# Reshaping an antibody interface against a DUF3842 family protein

The starting design was an antibody Fv modelled against a DUF3842 family protein from Sporolactobacillus, its loops lying across a helical surface and a neighbouring strand. All structures and effects on binding described here were computed, not measured in a laboratory.

Target: MKIAVMDGQGAGLGQTLIKKMRQNLPGDWIIIALGTNTCGTSKMVRSGATIGMSGEKAFCAFCRREAIDCIIAPIGILQPGSIHGEITESMTHAFTQLSCKKYILPVHHPKLLIPCTADIPIKQFIDDIITDLKKVCS

Starting design: VH: EVQLVESGGGLVQPGGSLRLSCAASGFSISNYILTWVRQAPGKGLEWIGYILTSGDDTYYASWAKSRSTISRDTSKNTVYLQMGSLRAEDMAVYYCARSSRRGPAAFDAWGQGTTVTVSS VL: AIRMTQSPSSFSASTGDRVTITCQASESIDDDLSWYQQKPGKAPKLLIYYASKLESGVPSRFSGSGSGTDFTLTISSLQPEDFATYYCAQDDIDPDDEIVFGGGTKVEIK

Here is the predicted structure of the unmutated complex.
Amino acid sequence: MKIAVMDGQGAGLGQTLIKKMRQNLPGDWIIIALGTNTCGTSKMVRSGATIGMSGEKAFCAFCRREAIDCIIAPIGILQPGSIHGEITESMTHAFTQLSCKKYILPVHHPKLLIPCTADIPIKQFIDDIITDLKKVCS
Amino acid sequence: EVQLVESGGGLVQPGGSLRLSCAASGFSISNYILTWVRQAPGKGLEWIGYILTSGDDTYYASWAKSRSTISRDTSKNTVYLQMGSLRAEDMAVYYCARSSRRGPAAFDAWGQGTTVTVSS
Amino acid sequence: AIRMTQSPSSFSASTGDRVTITCQASESIDDDLSWYQQKPGKAPKLLIYYASKLESGVPSRFSGSGSGTDFTLTISSLQPEDFATYYCAQDDIDPDDEIVFGGGTKVEIK
């Protein structure tokens, strides 16, 4: 299994997700950290990602070149200008062009609202993703 | 078999430099965080720094930052430590370690160490 | 940087004893703590990761507990091969934090 995890800023969400994946999923799975900046990417690698890549150029090149089983990203990836301007039109386009399964974490976003998710803890979304990934193994 | 073999230790003069190698086998260093740790005679373990799998980013202990460089050559499957301005307190066994995918301080493979002696 | 205080620094024990070693972080590190065993002249060996998870091949008499700032390594029934020095290590994922080892606990034969 080859799974990409995208996050912005300090990658707090990405760190938590990757740690949970390493605790609960097979250790030989390849996890690729795709951060918007080197600090966040480094944190995701330290949390258990196999390798990391940083920035718009690396993200877009990765999406064009690599075949992956799934990608996990915060909802902001769907809207240019999100995550304090860190999400570009090119990144949103490259993300949407991926043919793999996409898990969207419905964290707070000022313009992208998903009903019935506002009061659900982030932990629950992460647990649901991990449960679904276990079914793909079996 | 996963192995790490340090080399390049020996006698150095104060103010001199050390240049250590860690040759890895049984795994690719492209896919693991590699770390340098030292242990002075009769003392505890002391983290020096590591090199990440995110663009070869390096991080160091605050005491080591100004005089240490960690690098790697993935074609030789080898990690390096270069440290200058050596002092008596730098006399130690220097270990190379591999972080597991469980976390950067979960070192699941260690070398045998190489000894650096700082003369007077 | 986070300080790790490990106690006791040394103690004597007999085969069959229940042994407890503590490690305290100067600020919360959640469960980002590992435990190591080191015998003289040898490299350290990983015992526990994530504060409580047993590394493959490590005997079940070893266990870890704790979260936040206070951590404990327990040996339920000390064996002759367990006389060694034990270290904790933390790896808080904050970019400014270093990997820091505790000062070590030497377990000696009584």
């Amino acid at each position: 299994m080859k799974i990409a995890v995208m996050d912005g800023q300090g990658a707090g969400l990405g760190q938590t997700l990757i740690k949970k994946m390493r605790q609960n999923l097979p250790g030989d799975w390849i996890i690729i950290a795709l951060g918007t900046n080197t600090c966040g990417t480094s944190k995701m690698v330290r949390s258990g990602a196999t390798i990391g890549m940083s920035g718009e150029k690396a993200f877009c090149a990765f999406c064009r070149r690599e075949a992956i089983d799934c990608i996990i990203a915060p909802i902001g990836i769907l809207q240019p200008g999100s995550i304090h301007g860190e999400i570009t039109e090119s990144m949103t386009h490259a993300f949407t062009q991926l043919s793999c399964k996409k898990y969207i974490l419905p964290v707070h976003h000022p313009k992208l609202l998903i009903p019935c998710t506002a009061d659900i803890p982030i932990k629950q979304f992460i647990d649901d993703i991990i449960t679904d990934l276990k079914k793909v193994c079996s | 078999e996963v192995q790490l073999v340090e080399s390049g230790g020996g006698l150095v003069q104060p103010g001199g430099s050390l240049r250590l190698s860690c040759a890895a086998s049984g795994f690719s260093i492209s896919n693991y965080i590699l770390t340098w740790v030292r242990q002075a005679p009769g003392k505890g373990l002391e983290w020096i720094g590591y090199i990440l799998t995110s663009g070869d980013d390096t991080y160091y202990a605050s005491w080591a930052k100004s005089r240490s460089t960690i690098s790697r050559d993935t074609s030789k499957n080898t990690v390096y430590l270069q440290m200058g301005s050596l002092r008596a307190e730098d006399m130690a066994v220097y270990y190379c370690a591999r972080s597991s995918r469980r976390g950067p301080a979960a070192f699941d493979a260690w070398g045998q160490g190489t000894t650096v002696t700082v003369s007077s | 940087a986070i300080r790790m205080t490990q106690s006791p620094s040394s103690f004597s024990a007999s085969t069959g004893d229940r042994v407890t070693i503590t490690c305290q972080a100067s600020e919360s590190i959640d469960d980002d703590l590992s435990w190591y065993q080191q015998k003289p002249g040898k490299a350290p060996k990983l015992l526990i990761y994530y504060a409580s998870k047993l590394e493959s091949g490590v005997p079940s008499r070893f266990s870890g507990s704790g979260s936040g700032t206070d951590f404990t390594l327990t040996i339920s029934s000390l064996q002759p091969e367990d006389f060694a020095t034990y270290y904790c290590a933390q790896d808080d994922i904050d970019p400014d934090d270093e990997i820091v080892f505790g000062g070590g606990t030497k377990v000696e034969i009584k």

HC and LC mark the antibody's heavy and light chains, each numbered sequentially rather than by an antibody scheme.

Target Arg46 lay at the centre, against HC Tyr50 and HC Pro104 and hydrogen-bonded to the backbone of CDR-L3. On one side, CDR-H2 ran from helical target Ser42 to target Ile51 and Gly52 in the strand. On the other, CDR-H3 met target Arg22, while LC Asp31 and LC Asp32 formed salt bridges with target Lys19. Each design was made from, and compared with, the best so far, called the parent.

## 1. HC S54D

HC Ser54, in CDR-H2, rested against target Gly52. Changing it to aspartate was predicted to weaken binding sharply, and the parent stayed. No reliable pose emerged, though a carboxylate may be costly to strip of water so near the strand.

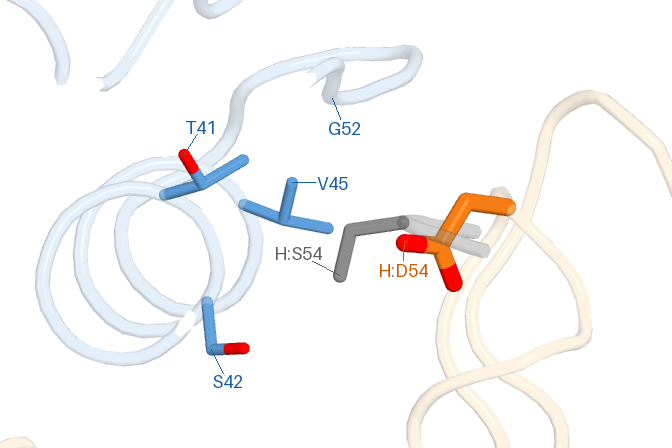
HC S54D near target Thr41, Ser42, Val45 and Gly52, with the old side chain gray, the new one orange and target residues blue. Only one of the repeated predictions is pictured each time, with dashes for its possible hydrogen bonds; the discussion ignores those that don't recur across predictions.

## 2. HC D57N

HC Asp57, also in CDR-H2, hydrogen-bonded to target Ser42. Its amide counterpart was expected to hurt badly and was dropped. The complex could not be modelled with confidence. Since the two side chains are similar in shape, the charged acceptor probably mattered.

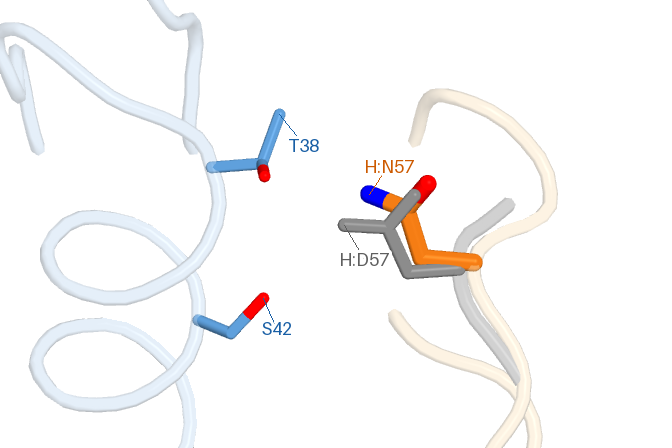
HC D57N, laid onto the parent's pose, beside target Thr38 and Ser42.

## 3. HC R101H

HC Arg101, in CDR-H3, lay against target Arg22, positive charge beside positive charge. Histidine was predicted to strengthen binding greatly, and this design became the parent. HC His101 still touched target Arg22 and also reached target Thr50, although LC Ile93 lost contact with target Gln15. A compact, mostly neutral ring probably eased the repulsion while preserving packing.

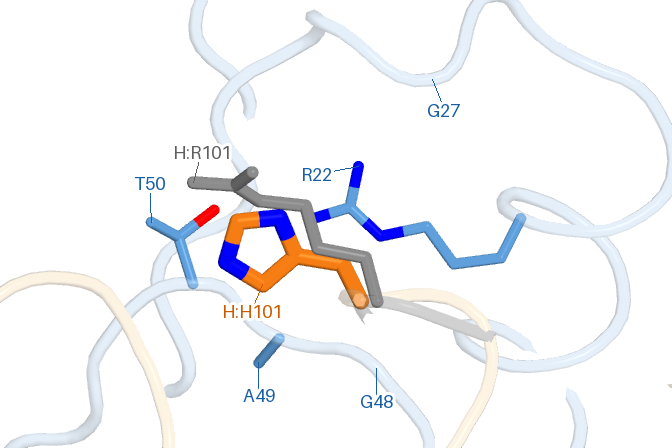
HC R101H among target Arg22, Gly48, Ala49 and Thr50.

## 4. HC T53H / LC D97W

HC Thr53 touched target Ile51 and hydrogen-bonded to the target backbone at Thr50 and Gly52, the latter through its own backbone. LC Asp97, in CDR-L3, formed a salt bridge with target Arg46. Together the mutations were expected to hurt severely, so neither was kept. No dependable pose resulted. Crowding at the strand or loss of the charge pair could have been responsible.

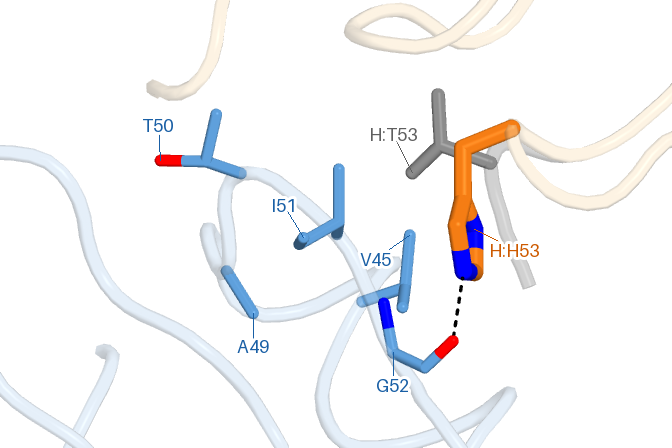
HC T53H beside target Thr50, Ile51 and Gly52.

## 5. HC G103Q

HC Gly103, in CDR-H3, only grazed target Arg46. With glutamine there, binding was predicted to weaken greatly, and glycine stayed. The antibody's placement became uncertain. The loop may need glycine's backbone freedom, or may lack room for a side chain.

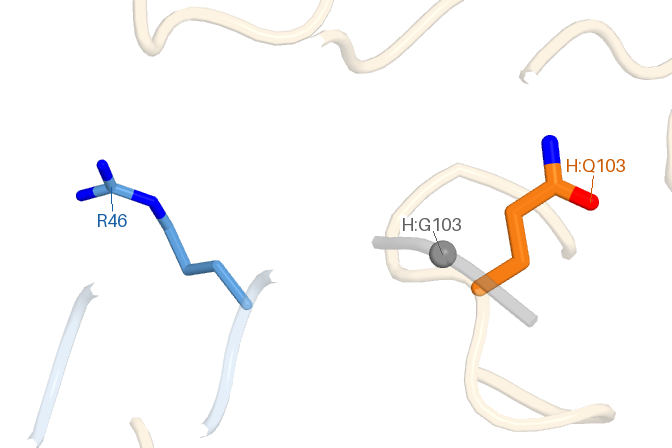
HC G103Q next to target Arg46.

## 6. HC I33V / HC T53I

HC Ile33, in CDR-H1, touched target Val45, while HC Thr53 lay along target Thr50 to Gly52. This pair was predicted to weaken binding markedly and was discarded. There was no trustworthy pose to inspect. Valine shortens a hydrophobic side chain and isoleucine replaces a hydroxyl with nonpolar bulk, so either could have spoiled the fit.

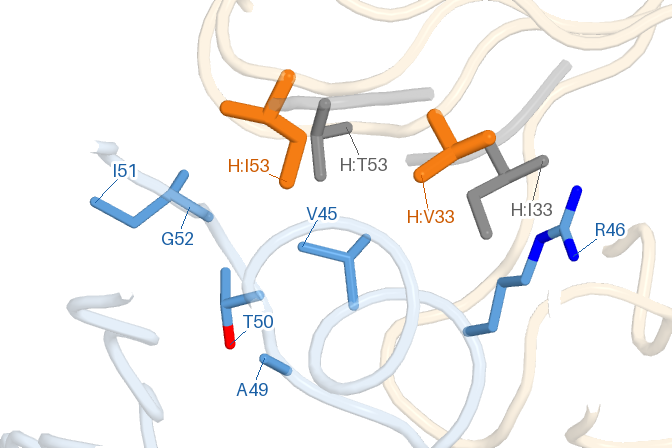
HC I33V and HC T53I near target Val45, Thr50, Ile51 and Gly52.

## 7. HC H101T / LC D31Y

HC His101 contacted target Arg22 and Thr50. LC Asp31, in CDR-L1, paired with target Lys19 and hydrogen-bonded to target Gln23. Replacing both was expected to hurt greatly, and the parent stood. The binding mode was unresolved, leaving the missing ring and the missing negative charge as plausible causes.

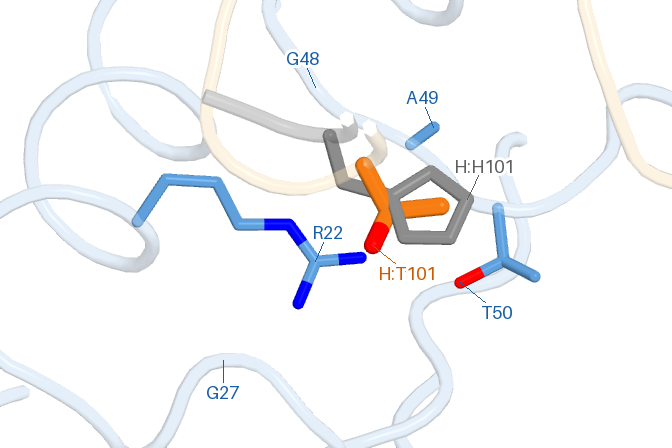
HC H101T with target Arg22, Gly48 and Thr50.

## 8. HC H101W / HC P104Y

Large aromatics replaced HC His101, which sat against target Arg22 and Thr50, and HC Pro104, which met target Arg46. Predicted binding weakened steeply, and the design was set aside. No convincing pose was found. Added bulk, or loss of proline's rigidity, may have distorted CDR-H3.

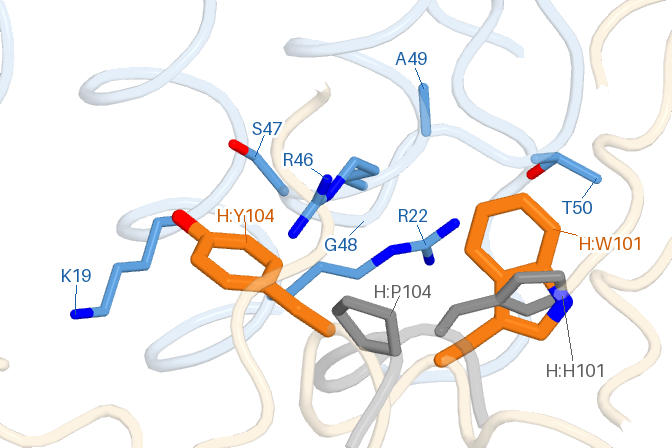
HC H101W and HC P104Y, laid onto the parent's pose, near target Arg22, Arg46 and Thr50.

## 9. HC L52I

HC Leu52, in CDR-H2, leaned on target Ser42 and Arg46. Its isomer was expected to help, and this design became the parent. HC Ile52 touched target Ser42 and Val45, while HC Ile33 lost its contact with that valine. Branching closer to the backbone may have fitted this face of the helix more snugly.

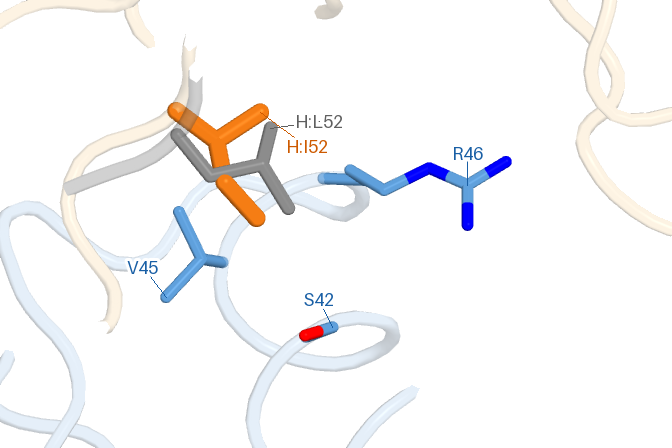
HC L52I against target Ser42, Val45 and Arg46.

## 10. HC N31Y / HC R102G

HC Asn31, in CDR-H1, touched target Thr50, and HC Arg102, in CDR-H3, hydrogen-bonded to the backbone of target Arg22. The combination was predicted to weaken binding and was not kept. HC Tyr31 covered target Thr50 and Ile51, and LC Lys53 gained a hydrogen bond to the backbone of target Gln23, but HC Gly102 made no lasting contact. The lost bond or a floppier loop may have outweighed those gains.

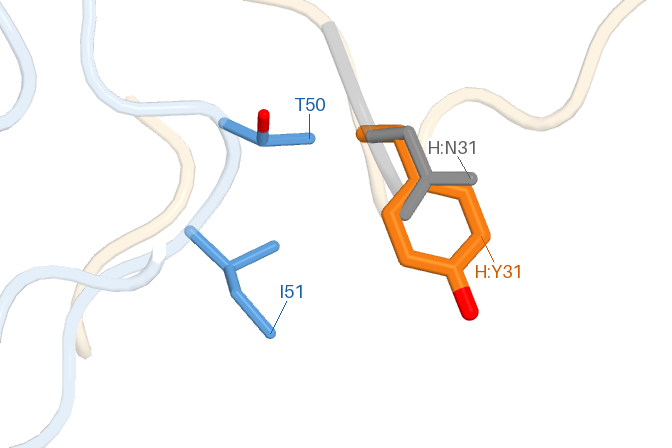
HC N31Y beside target Thr50 and Ile51.

## 11. HC N31Q / HC P104W

HC Asn31 rested on target Thr50, and HC Pro104 on target Arg46. Enlarging both was expected to hurt substantially, so the parent remained. The new residues kept the same partners, and HC Ile33 regained target Val45. However, HC Tyr59 lost contact with target Arg46, and the hydrogen bonds from HC Arg102 to target Arg22 and LC Asp31 to target Gln23 disappeared. Such scattered losses suggest that the added bulk shifted the interface.

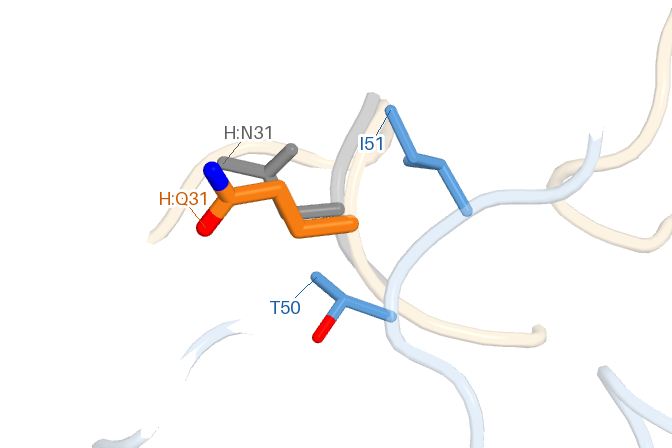
HC N31Q near target Thr50 and Ile51.

## 12. HC G55L / HC R102H

HC Gly55, in CDR-H2, had no consistent contact, whereas HC Arg102 bonded to the backbone of target Arg22. These mutations were predicted to strengthen binding, and both passed into the new parent.

HC Leu55 settled against target Thr41, Ser42, Gly52 and Met53, spanning helix and strand, while HC His102 merely brushed target Arg22. CDR-H2 also rearranged: HC Thr53 gave up its contacts with target Thr50 to Gly52, and HC Ser54 now touched target Ile51 and hydrogen-bonded to the backbone of target Gly52. HC Ile33 regained target Val45. The leucine's packing is a plausible source of the gain, but neither mutation was tried alone.

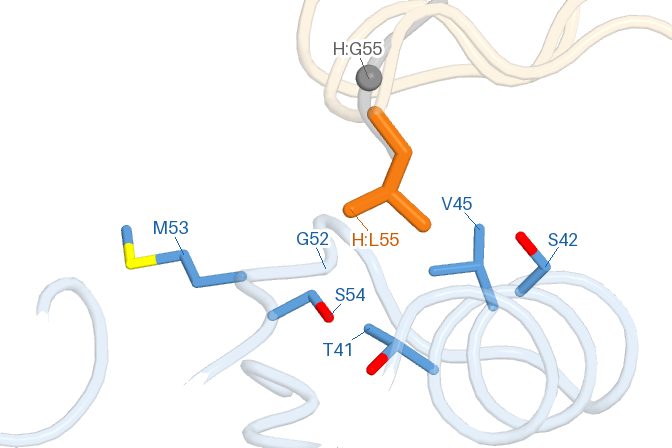
HC G55L among target Thr41, Ser42, Gly52 and Met53.

## 13. HC S54D / LC I93T

HC Ser54 now held the strand at target Ile51 and Gly52, and LC Ile93, in CDR-L3, lay against target Arg46. The design was expected to hurt binding heavily and was rejected. HC Asp54 retained serine's contacts, but LC Thr93 made none that persisted. HC Ile33 lost target Val45, HC Leu55 lost target Met53, and LC Asp31 lost its bond to target Gln23. Design 1 casts suspicion on the aspartate, although that was a different parent and the lost light-chain packing may also have contributed.

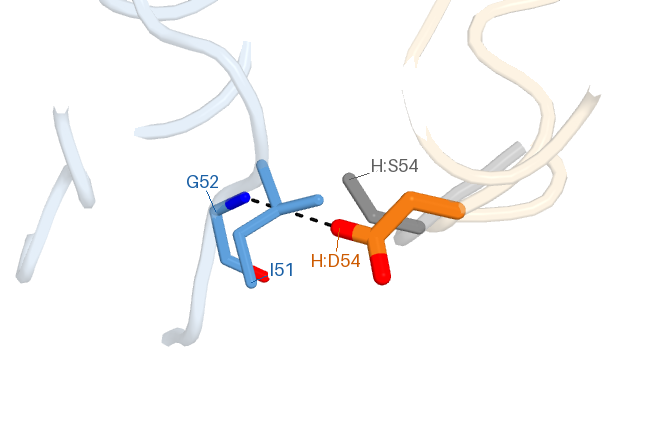
HC S54D beside target Ile51 and Gly52.

## 14. HC Y32A

HC Tyr32, in CDR-H1, made only glancing contact with target Thr50. Trimming it to alanine was predicted to weaken binding, so tyrosine stayed. HC Ala32 had no stable contact, HC Asp57 gained target Thr38, and LC Asp31 lost its bond to target Gln23. Direct contacts explain little here; the ring may have supported the surrounding loops.

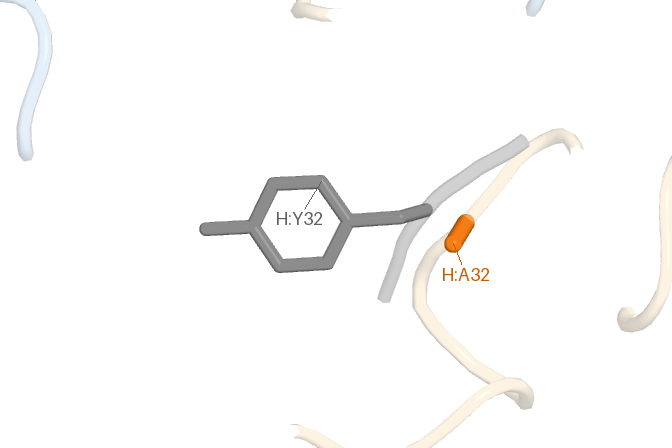
HC Y32A, with no target residue near enough to be drawn.

## 15. HC H101W / LC Y50D

HC His101 by now touched target Gly48 as well as Arg22 and Thr50, and LC Tyr50, in CDR-L2, rested on target Gln23. The pair was expected to hurt and was not carried forward. HC Trp101 kept histidine's partners, but LC Asp50 only skimmed target Lys19 and Gln23. Losing aromatic packing without gaining a salt bridge may explain this, though tryptophan's bulk could share the blame.

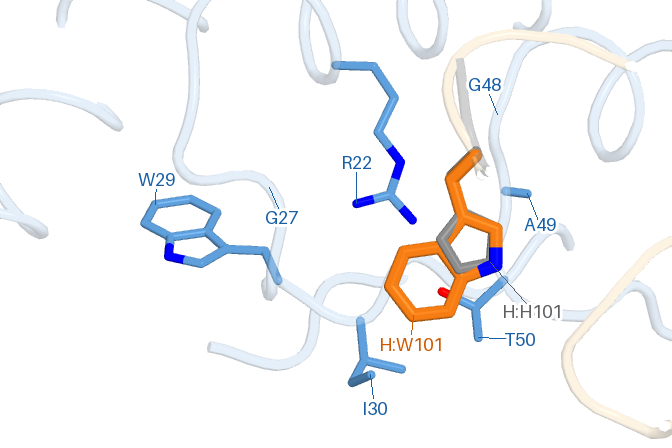
HC H101W near target Arg22, Trp29, Gly48 and Thr50.

## 16. HC S30T

HC Ser30, in CDR-H1, scarcely reached target Thr50 and Ile51. Threonine left predicted binding essentially unchanged, and the parent was retained. The contacts stayed equally faint, suggesting that an extra methyl group had little to meet at this rim.

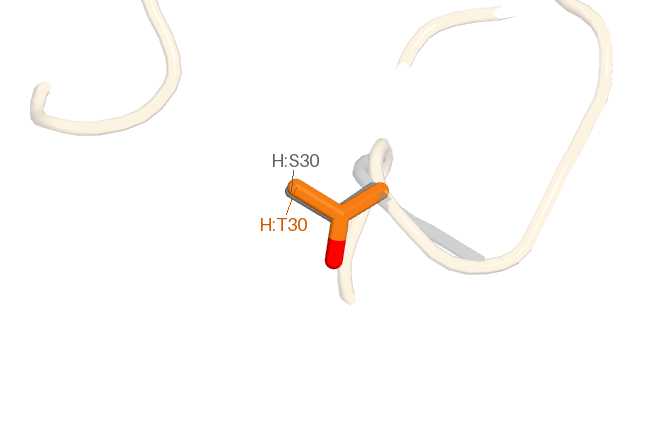
HC S30T, with no target residue within drawing range.

## 17. HC H101E

HC His101, nestled against target Arg22, Gly48 and Thr50, became glutamate. This was predicted to weaken binding drastically, and histidine stayed. HC Glu101 touched only target Arg22, without a salt bridge. Packing across the target loop apparently mattered more than offering the arginine an opposite charge.

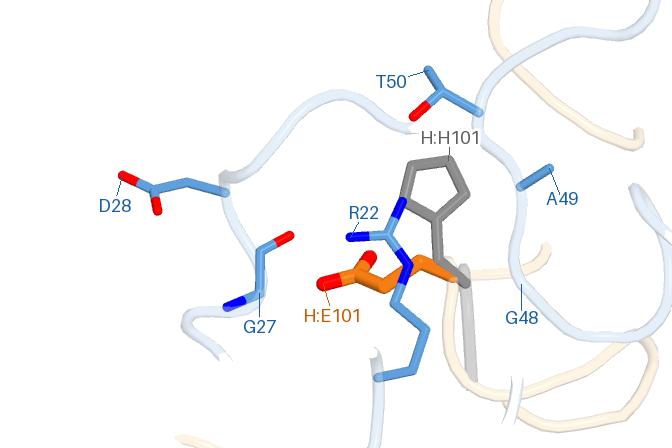
HC H101E with target Arg22, Asp28, Gly48 and Thr50.

## The best design and what the target wants

Design 12 was the best overall, carrying HC L52I / HC G55L / HC R101H / HC R102H with an unchanged light chain. Its interface was modelled confidently, and it was predicted to bind far more strongly than the starting design.

Final design: VH: EVQLVESGGGLVQPGGSLRLSCAASGFSISNYILTWVRQAPGKGLEWIGYIITSLDDTYYASWAKSRSTISRDTSKNTVYLQMGSLRAEDMAVYYCARSSHHGPAAFDAWGQGTTVTVSS VL: AIRMTQSPSSFSASTGDRVTITCQASESIDDDLSWYQQKPGKAPKLLIYYASKLESGVPSRFSGSGSGTDFTLTISSLQPEDFATYYCAQDDIDPDDEIVFGGGTKVEIK

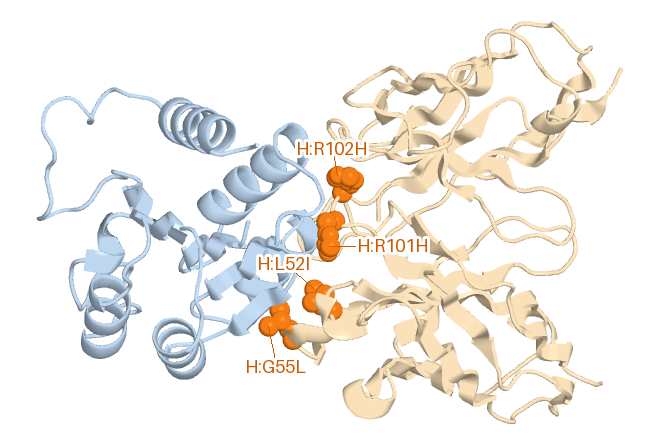
The final complex, with the target pale blue, the antibody pale orange and side chains that differ from the start as orange spheres.

The predictions favored a compact, mostly neutral ring at HC 101, against target Arg22, Gly48 and Thr50. Histidine there far outperformed both arginine and glutamate. In CDR-H2 they favored isoleucine at HC 52 on the helix, a small neutral hydrogen-bonding residue at HC 54 by the strand, and aspartate at HC 57 for target Ser42. Leucine at HC 55 bridged helix and strand, although its predicted benefit was seen only alongside HC His102.

The favored design also surrounded target Arg46 with aromatic and aliphatic side chains: HC Ile33, HC Tyr50, HC Ile52, HC Tyr59, HC Pro104 and LC Ile93. Acidic LC Asp31 and LC Asp32 met target Lys19, and LC Tyr50 covered target Gln23.

Single mutations argued against charge at HC 54 or HC 101, neutralizing HC Asp57, enlarging HC Gly103 and stripping the ring from HC Tyr32. Less certainly, because the mutations came in pairs, the predictions also disfavored large aromatics at HC 104, bulkier residues at HC 53, and giving up the light chain's salt bridges or packing contacts.